Designing a nanobody against HisH

The target was imidazole glycerol phosphate synthase subunit HisH from Cyanidium caldarium: MKNIGIINCGMGNLHSVSNAISNIGFNPVIINASKDLVSFACSALVLPGVGSFDLAIDRLEKKNLIEPVKLWIQEDRPFVGICLGLQLLFEGSDEGSKPGLKIFNGYVSQFKHSLVKKVPHMGWNKLYFNRFNTIDNLVPHYFHYDLQPWAYFVHSYYIEPKDCYTFNTTSLTFYGKQKIVSSISYNNILATQFHPEKSGLFGLFILKRFLSSY

The starting nanobody, numbered sequentially along its chain, was: EVQLVESGGGLVQAGGSLRLFCAASGFTFSSHFMAWLRQAPGKRREWVAMINTGGETDYADSVKDRFTISRDNAKNTVSLQMNSLKPEDTAIYFCAAEVWFTGSYFYTDYWGQGTQVTVSS

Computed backbone of the complex, before any changes:
């Protein structure tokens, strides 16, 4: 049974992510310091999170996890970002003033009231995929059966990539008049604005297919 | 301003061939997936062919092995070589960028005015 490291940003309920990882046949381990990455011999790393961008960065800095996470990604080791964990991969956020991990070019923006009526974007919403960039080979199955995959969202900010050529957009979602990049991939990175751990069978299949590839 | 301009449509006999062209401007062409859509009279618009930034292609079952999509990133053009044409290929053909699917439905922000292809029996 492979160990999947779940980074503790000190934010949100890690139990949902841990339960999802367990349910799909992996051993979730909580990462509180860089030594945990080595001592648990993790085969993949998950950066979850909800809430404040700046607080998450501050807590990662306090735990000395900023550079180990960047190195993990630089070494092209399997990585999953969920919700805030997607946003932290970018340069920064309207929510705060701290720099992100700067893995990708672009910025995290607040929803504009001219485009959406309610913040946060909360609930189930549809995913749109292109036929070349799929999340872990599961998406072609949904196309063949004429199913519209749905995922669970809860967020007040969304990514605006500055250069879409540094990663593959793997899905889009529409909230009001706002187009949202709802998932991305790049090398061995999968990152979603939605919560796969709360998105039913579809969400669990995405995680299982991605993590089983390693 | 994004512009997609199709050309090369016309009247052709069944079994014949046509080559469609699309000139793109107003965006970084080499960084976008491109596609051809078509709409026959009285029918819904359907997806025909797609090509990604790296030149990988995909086709609707109805045109597979008869149509070939290609792109020239230096000239910002997409083309569609249509061989062994059938009357049911009669449609307005549209060039599109960034086509996204949810089940059998698709979305795109960018598509042209179209070019008519008519295949007579």
């Amino acid at each position: 049974m492979k160990n999947i490291g779940i980074i503790n940003c000190g934010m949100g309920n890690l139990h949902s992510v841990s339960n999802a990882i367990s349910n799909i046949g992996f051993n979730p381990v909580i990462i509180n310091a860089s030594k945990d990455l080595v001592s648990f011999a993790c085969s993949a790393l998950v950066l979850p999170g909800v809430g404040s961008f700046d607080l998450a960065i501050d807590r990662l800095e306090k735990k000395n996890l900023i550079e180990p996470v960047k190195l993990w990604i630089q070494e092209d080791r399997p990585f999953v970002g969920i919700c805030l964990g997607l946003q932290l991969l970018f340069e920064g956020s309207d929510e705060g003033s701290k720099p992100g991990l700067k893995i990708f070019n672009g910025y995290v923006s607040q929803f504009k009231h001219s485009l959406v009526k309610k913040v946060p974007h909360m609930g189930w919403n549809k995913l749109y995929f292109n036929r070349f960039n799929t999340i872990d080979n599961l998406v072609p199955h949904y196309f063949h059966y004429d199913l519209q995959p749905w995922a669970y969202f809860v967020h007040s900010y969304y990514i605006e990539p500055k250069d879409c050529y540094t990663f593959n957009t793997t899905s889009l979602t529409f909230y009001g008049k706002q187009k949202i990049v709802s998932s991305i991939s790049y090398n061995n990175i999968l990152a979603t604005q939605f919560h796969p751990e709360k998105s039913g069978l579809f969400g669990l299949f995405i995680l299982k297919r991605f993590l089983s590839s390693y | 301003e994004v512009q997609l301009v199709e050309s090369g449509g016309g009247l052709v006999q069944a079994g014949g061939s046509l080559r469609l062209f699309c000139a793109a401007s107003g965006f970084t062409f080499s960084s976008h997936f491109m596609a051809w859509l078509r709409q026959a009279p009285g029918k819904r618009r359907e997806w025909v062919a797609m090509i990604n930034t790296g030149g990988e292609t995909d086709y609707a079952d109805s045109v597979k092995d008869r149509f070939t999509i290609s792109r020239d990133n230096a000239k910002n053009t997409v083309s569609l070589q249509m061989n062994s044409l059938k009357p049911e290929d009669t449609a307005i053909y549209f060039c599109a960028a960034e086509v996204w699917f949810t089940g059998s439905y698709f979305y795109t922000d960018y598509w042209g005015q179209g070019t008519q292809v008519t295949v007579s029996s």

All structures and effects on binding were computed predictions, not measurements.

1. The first round changed the binder's CDR3 with A97→T and S104→D. A97 had no steady target contact, while the backbone of S104 hydrogen-bonded to target D146. As modeled, the pair appeared to leave binding unaffected, so the starting design remained the baseline. D104 gained packing and a backbone hydrogen bond with target Y145, but its negative charge lay near D146, possibly offsetting the gain.

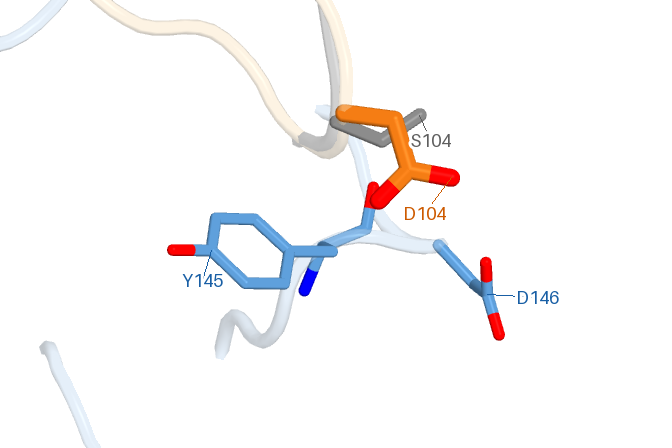
S104→D beside target Y145 and D146, with the old side chain gray, the new one orange and target residues blue. The close-ups each come from a single predicted structure, whose polar contacts are dashed; only those that persist from model to model count as bonds in the text.

2. Next, S104→D was paired with S31→D in CDR1, where the serine rested against target Y165. Against the baseline, this likely tied on binding and was set aside. D31 kept the Y165 contact, suggesting tolerance for an acid there, and D104 again sat near the like-charged target D146.

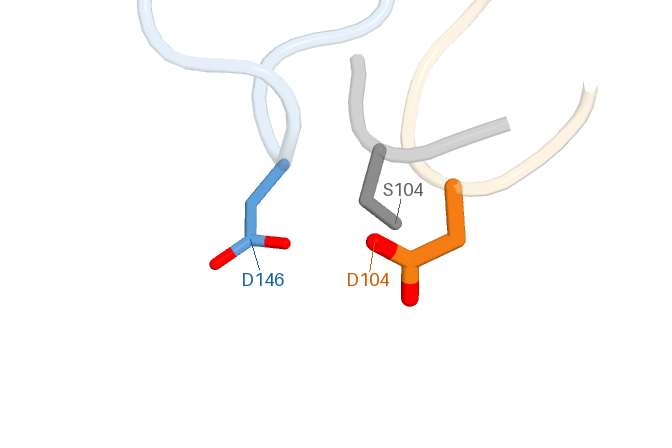
S104→D beside target D146.

3. This round combined E56→Y in CDR2 with E98→Q and Y105→E in CDR3. E56 had packed against target F132, E98 had no steady contact, and Y105 grazed target Q148. Predicted affinity held steady, and the baseline stood. E105 formed a salt bridge with target K126 and a hydrogen bond to Q148, while Y56 only brushed F132, so gains and losses may have canceled.

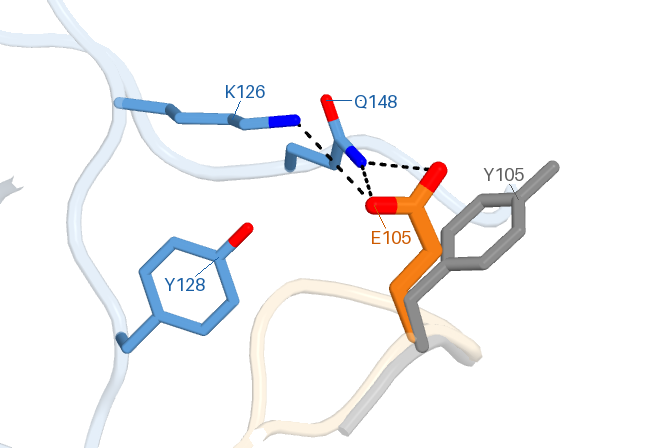
Y105→E with target K126, Y128 and Q148.

4. A97→T, at a position without steady contact, returned with S104→K, replacing the serine that bonded to target D146. Once both were introduced, the modeled interaction strengthened, and this became the baseline. Neither new residue touched the target steadily, but binder F33 gained contact with target T166, and the backbone of binder V99 bonded to target N130. The design differed from that of round 1 only at 104, so lysine seemed preferable to aspartate here, perhaps because D146 is acidic.

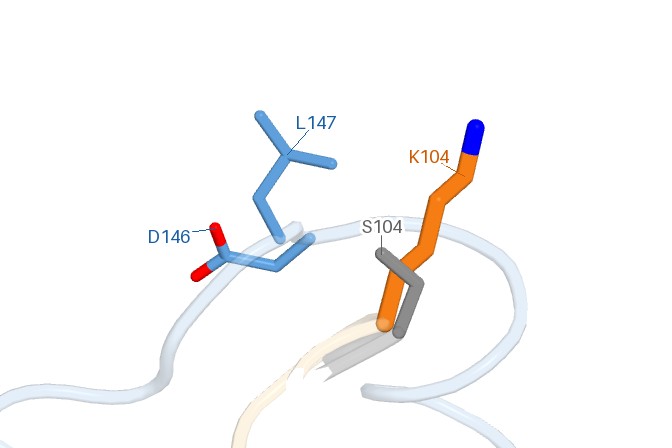
S104→K with target D146 and L147.

5. Y105→D replaced a tyrosine that now lay against target Q148. The change appeared to enhance predicted binding and was carried forward. D105 scarcely reached Q148, and binder F33 lost target T166, so the contacts did not explain the gain.

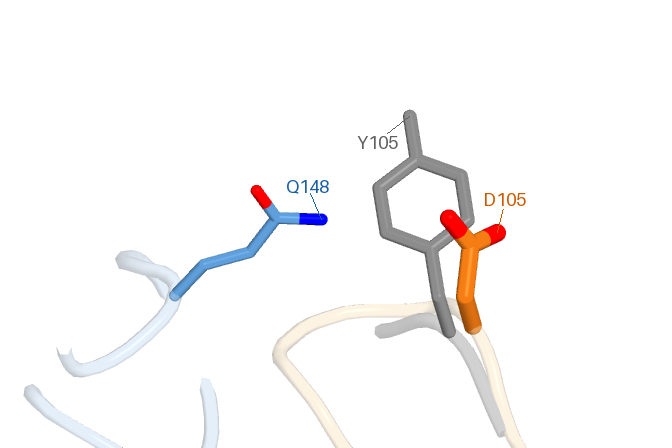
Y105→D beside target Q148.

6. S31→D, K104→S and D105→E came together. S31 had lightly touched target Y165, D105 had skimmed target Q148, and K104 had no steady partner. The trio likely tied with the baseline on binding and was not kept. D31 packed against Y165, S104 made no steady contact, and the longer E105 reached target K126 in a salt bridge. These contacts might have masked a cost of removing the lysine.

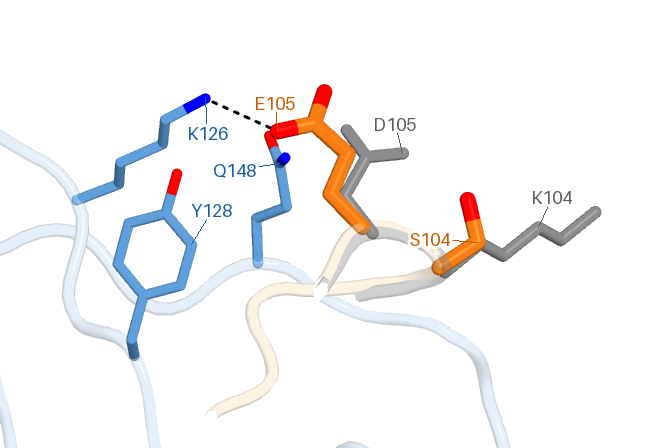
D105→E and K104→S with target K126, Y128 and Q148.

7. W100→F, G103→S and D109→W all altered CDR3. W100 had nestled among target Y128, F129, N130, T169, S171 and L172; G103 had grazed target L147 and Q148; and D109 had formed a salt bridge with target K179. Under these changes, predicted affinity fell sharply, and the baseline stayed. The binder adopted a different pose, with F100 on target R131 and W109 against a largely hydrophobic patch including target F129, V139, L147 and F202. Shrinking the ring at 100 and losing the charge pair plausibly undermined the original fit, though no single change could be blamed.

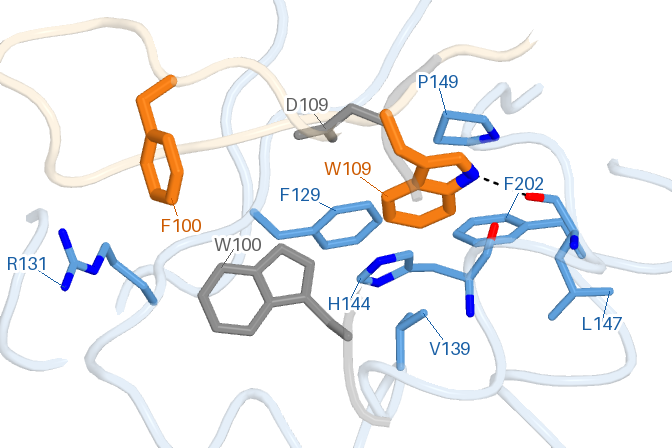
D109→W and W100→F, with the old binder laid onto the new pose, near target F129, R131, V139, H144, L147, P149 and F202.

8. D105→E was tested alone, lengthening a side chain that just reached target Q148. With it in place, the computed interaction persisted about unaltered, and D105 was retained. E105 again paired with target K126, while binder E56 lost target F132. The salt bridge brought no net benefit, perhaps because pairing charges costs them favorable contact with water.

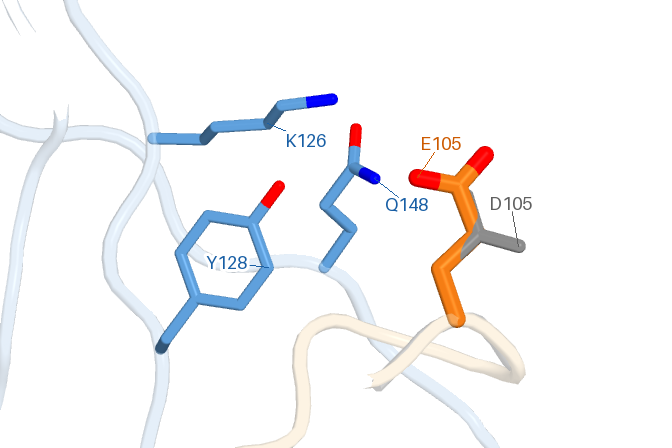
D105→E with target K126, Y128 and Q148.

9. This round made S31→D, K104→D and D105→E, where S31 and D105 had brushed target Y165 and Q148 respectively and K104 had no lasting contact. Modeled binding appeared unaffected, leaving the baseline in place. D31 leaned on Y165, E105 paired with target K126, and D104 found no steady partner. The lysine thus seemed dispensable in this combination.

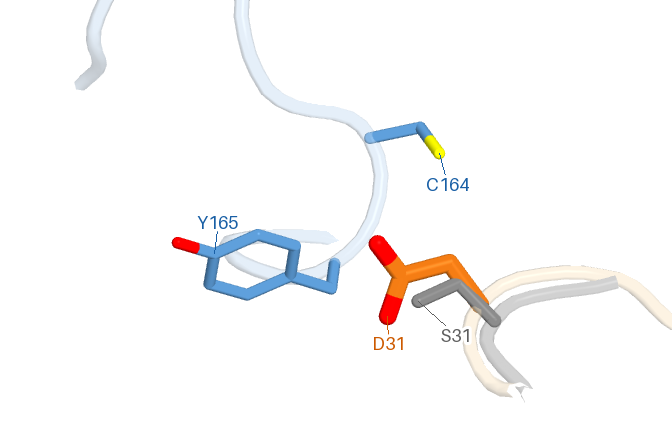
S31→D with target C164 and Y165.

10. V99→I enlarged a CDR3 residue whose backbone hydrogen-bonded to target N130. It was predicted to win on binding and became the new baseline. I99 kept that bond and added no contact to account for the gain. Its extra carbon might have helped settle the loop beside binder W100.

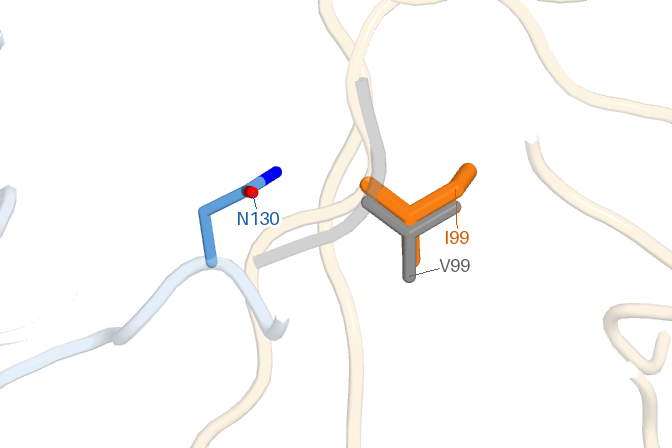
V99→I beside target N130.

11. S31→D and D105→E were combined with the reversal I99→V. S31 had packed against target Y165, I99 had bonded to target N130, and D105 now lacked steady contact. Expected affinity went down slightly, and the changes were dropped. The Y165 and N130 contacts survived, and E105 bridged to target K126. Given round 10, losing isoleucine was a plausible cause, although it was not isolated here.

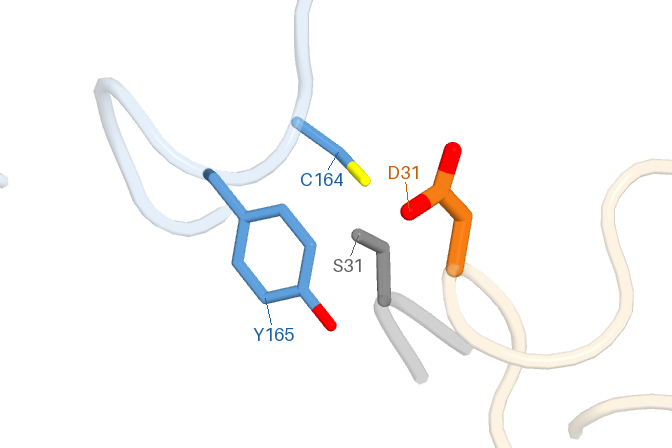
S31→D near target C164 and Y165.

12. K104→N replaced a lysine that, in this baseline, rested against target D146. Once asparagine was introduced, the predicted interaction weakened, so K104 stayed. N104 only skimmed target Y145, binder F101 traded target F143 for H144, and binder T102 gained target K126. In this background, a long, positive side chain may have helped position the loop near D146.

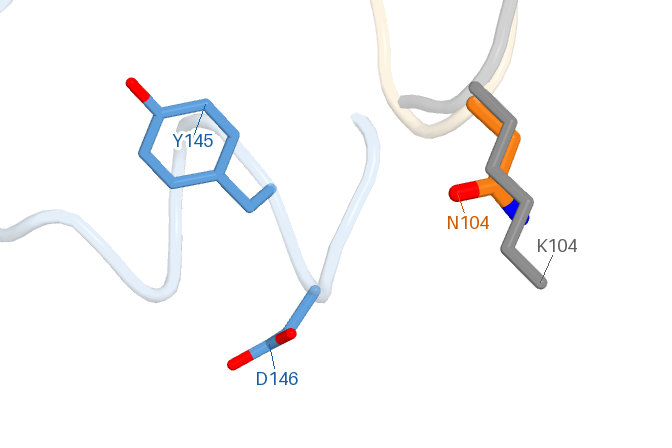
K104→N with target Y145 and D146.

13. S31→D, I99→V and K104→D altered residues that touched target Y165, N130 and D146, respectively. Together they appeared to impair modeled binding and were discarded. D31 kept Y165 but approached the like-charged target D163, V99 kept its bond, and D104 had no steady contact. Binder F33 lost target N133, and binder F101 lost target F143. Both repulsion and lost packing could have contributed.

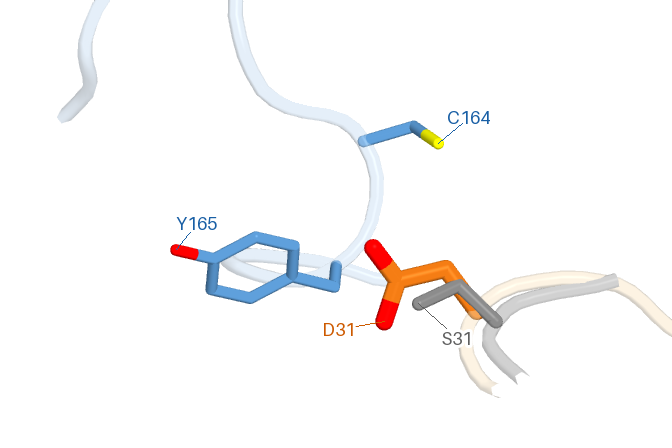
S31→D alongside target C164 and Y165.

14. W100→L and F101→M replaced neighboring aromatic residues. W100 had covered the target strands around Y128 and L172, while F101 had packed against target R131 and F143 and shared a backbone hydrogen bond with target F129. The pair likely lost on binding by a wide margin, and the baseline stood. The binder could not be placed reliably on the target, which suggested that one or both rings supplied packing that leucine and methionine could not.

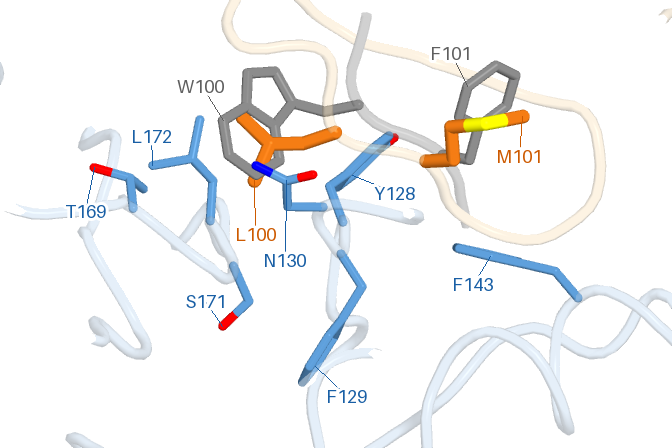
W100→L and F101→M with target Y128, F129, N130, F143, T169, S171 and L172.

The best design came from round 10, carried A97→T, V99→I, S104→K and Y105→D, and was predicted to bind far better than the start: EVQLVESGGGLVQAGGSLRLFCAASGFTFSSHFMAWLRQAPGKRREWVAMINTGGETDYADSVKDRFTISRDNAKNTVSLQMNSLKPEDTAIYFCATEIWFTGKDFYTDYWGQGTQVTVSS

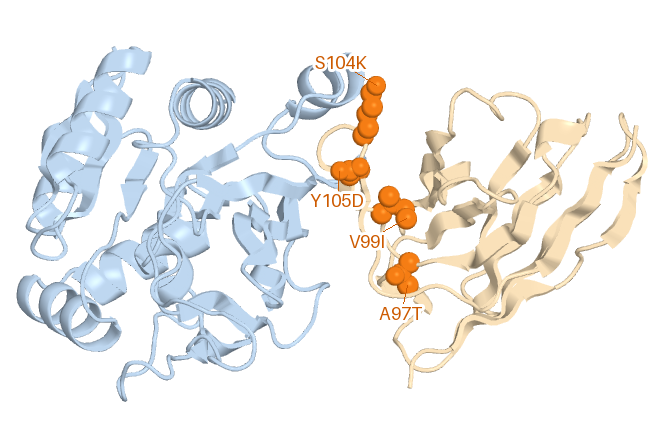
The final complex, with the target pale blue, the binder pale orange and side chains that differ from the start as orange spheres.

Overall, the predictions favored a binder with large aromatics at 100 and 101, lying against the target's strands and F143. Binder T102 hydrogen-bonded to the backbone of target L127, Y107 packed against target Y128 and F174, and the acidic D109 paired with target K179. Binder F33, W47, M50, N52, E56 and D58 surrounded the target loop at R131 and F132, though of these only E56 was varied.

The predictions also favored isoleucine over valine at 99, aspartate over tyrosine at 105 (glutamate did about as well as aspartate), and lysine at 104, whose advantage depended on the accompanying changes. They gave no clear reward for an acid at 31 or a salt bridge to target K126. They argued against asparagine at 104 and, most strongly, against combinations that replaced W100 along with F101 or D109.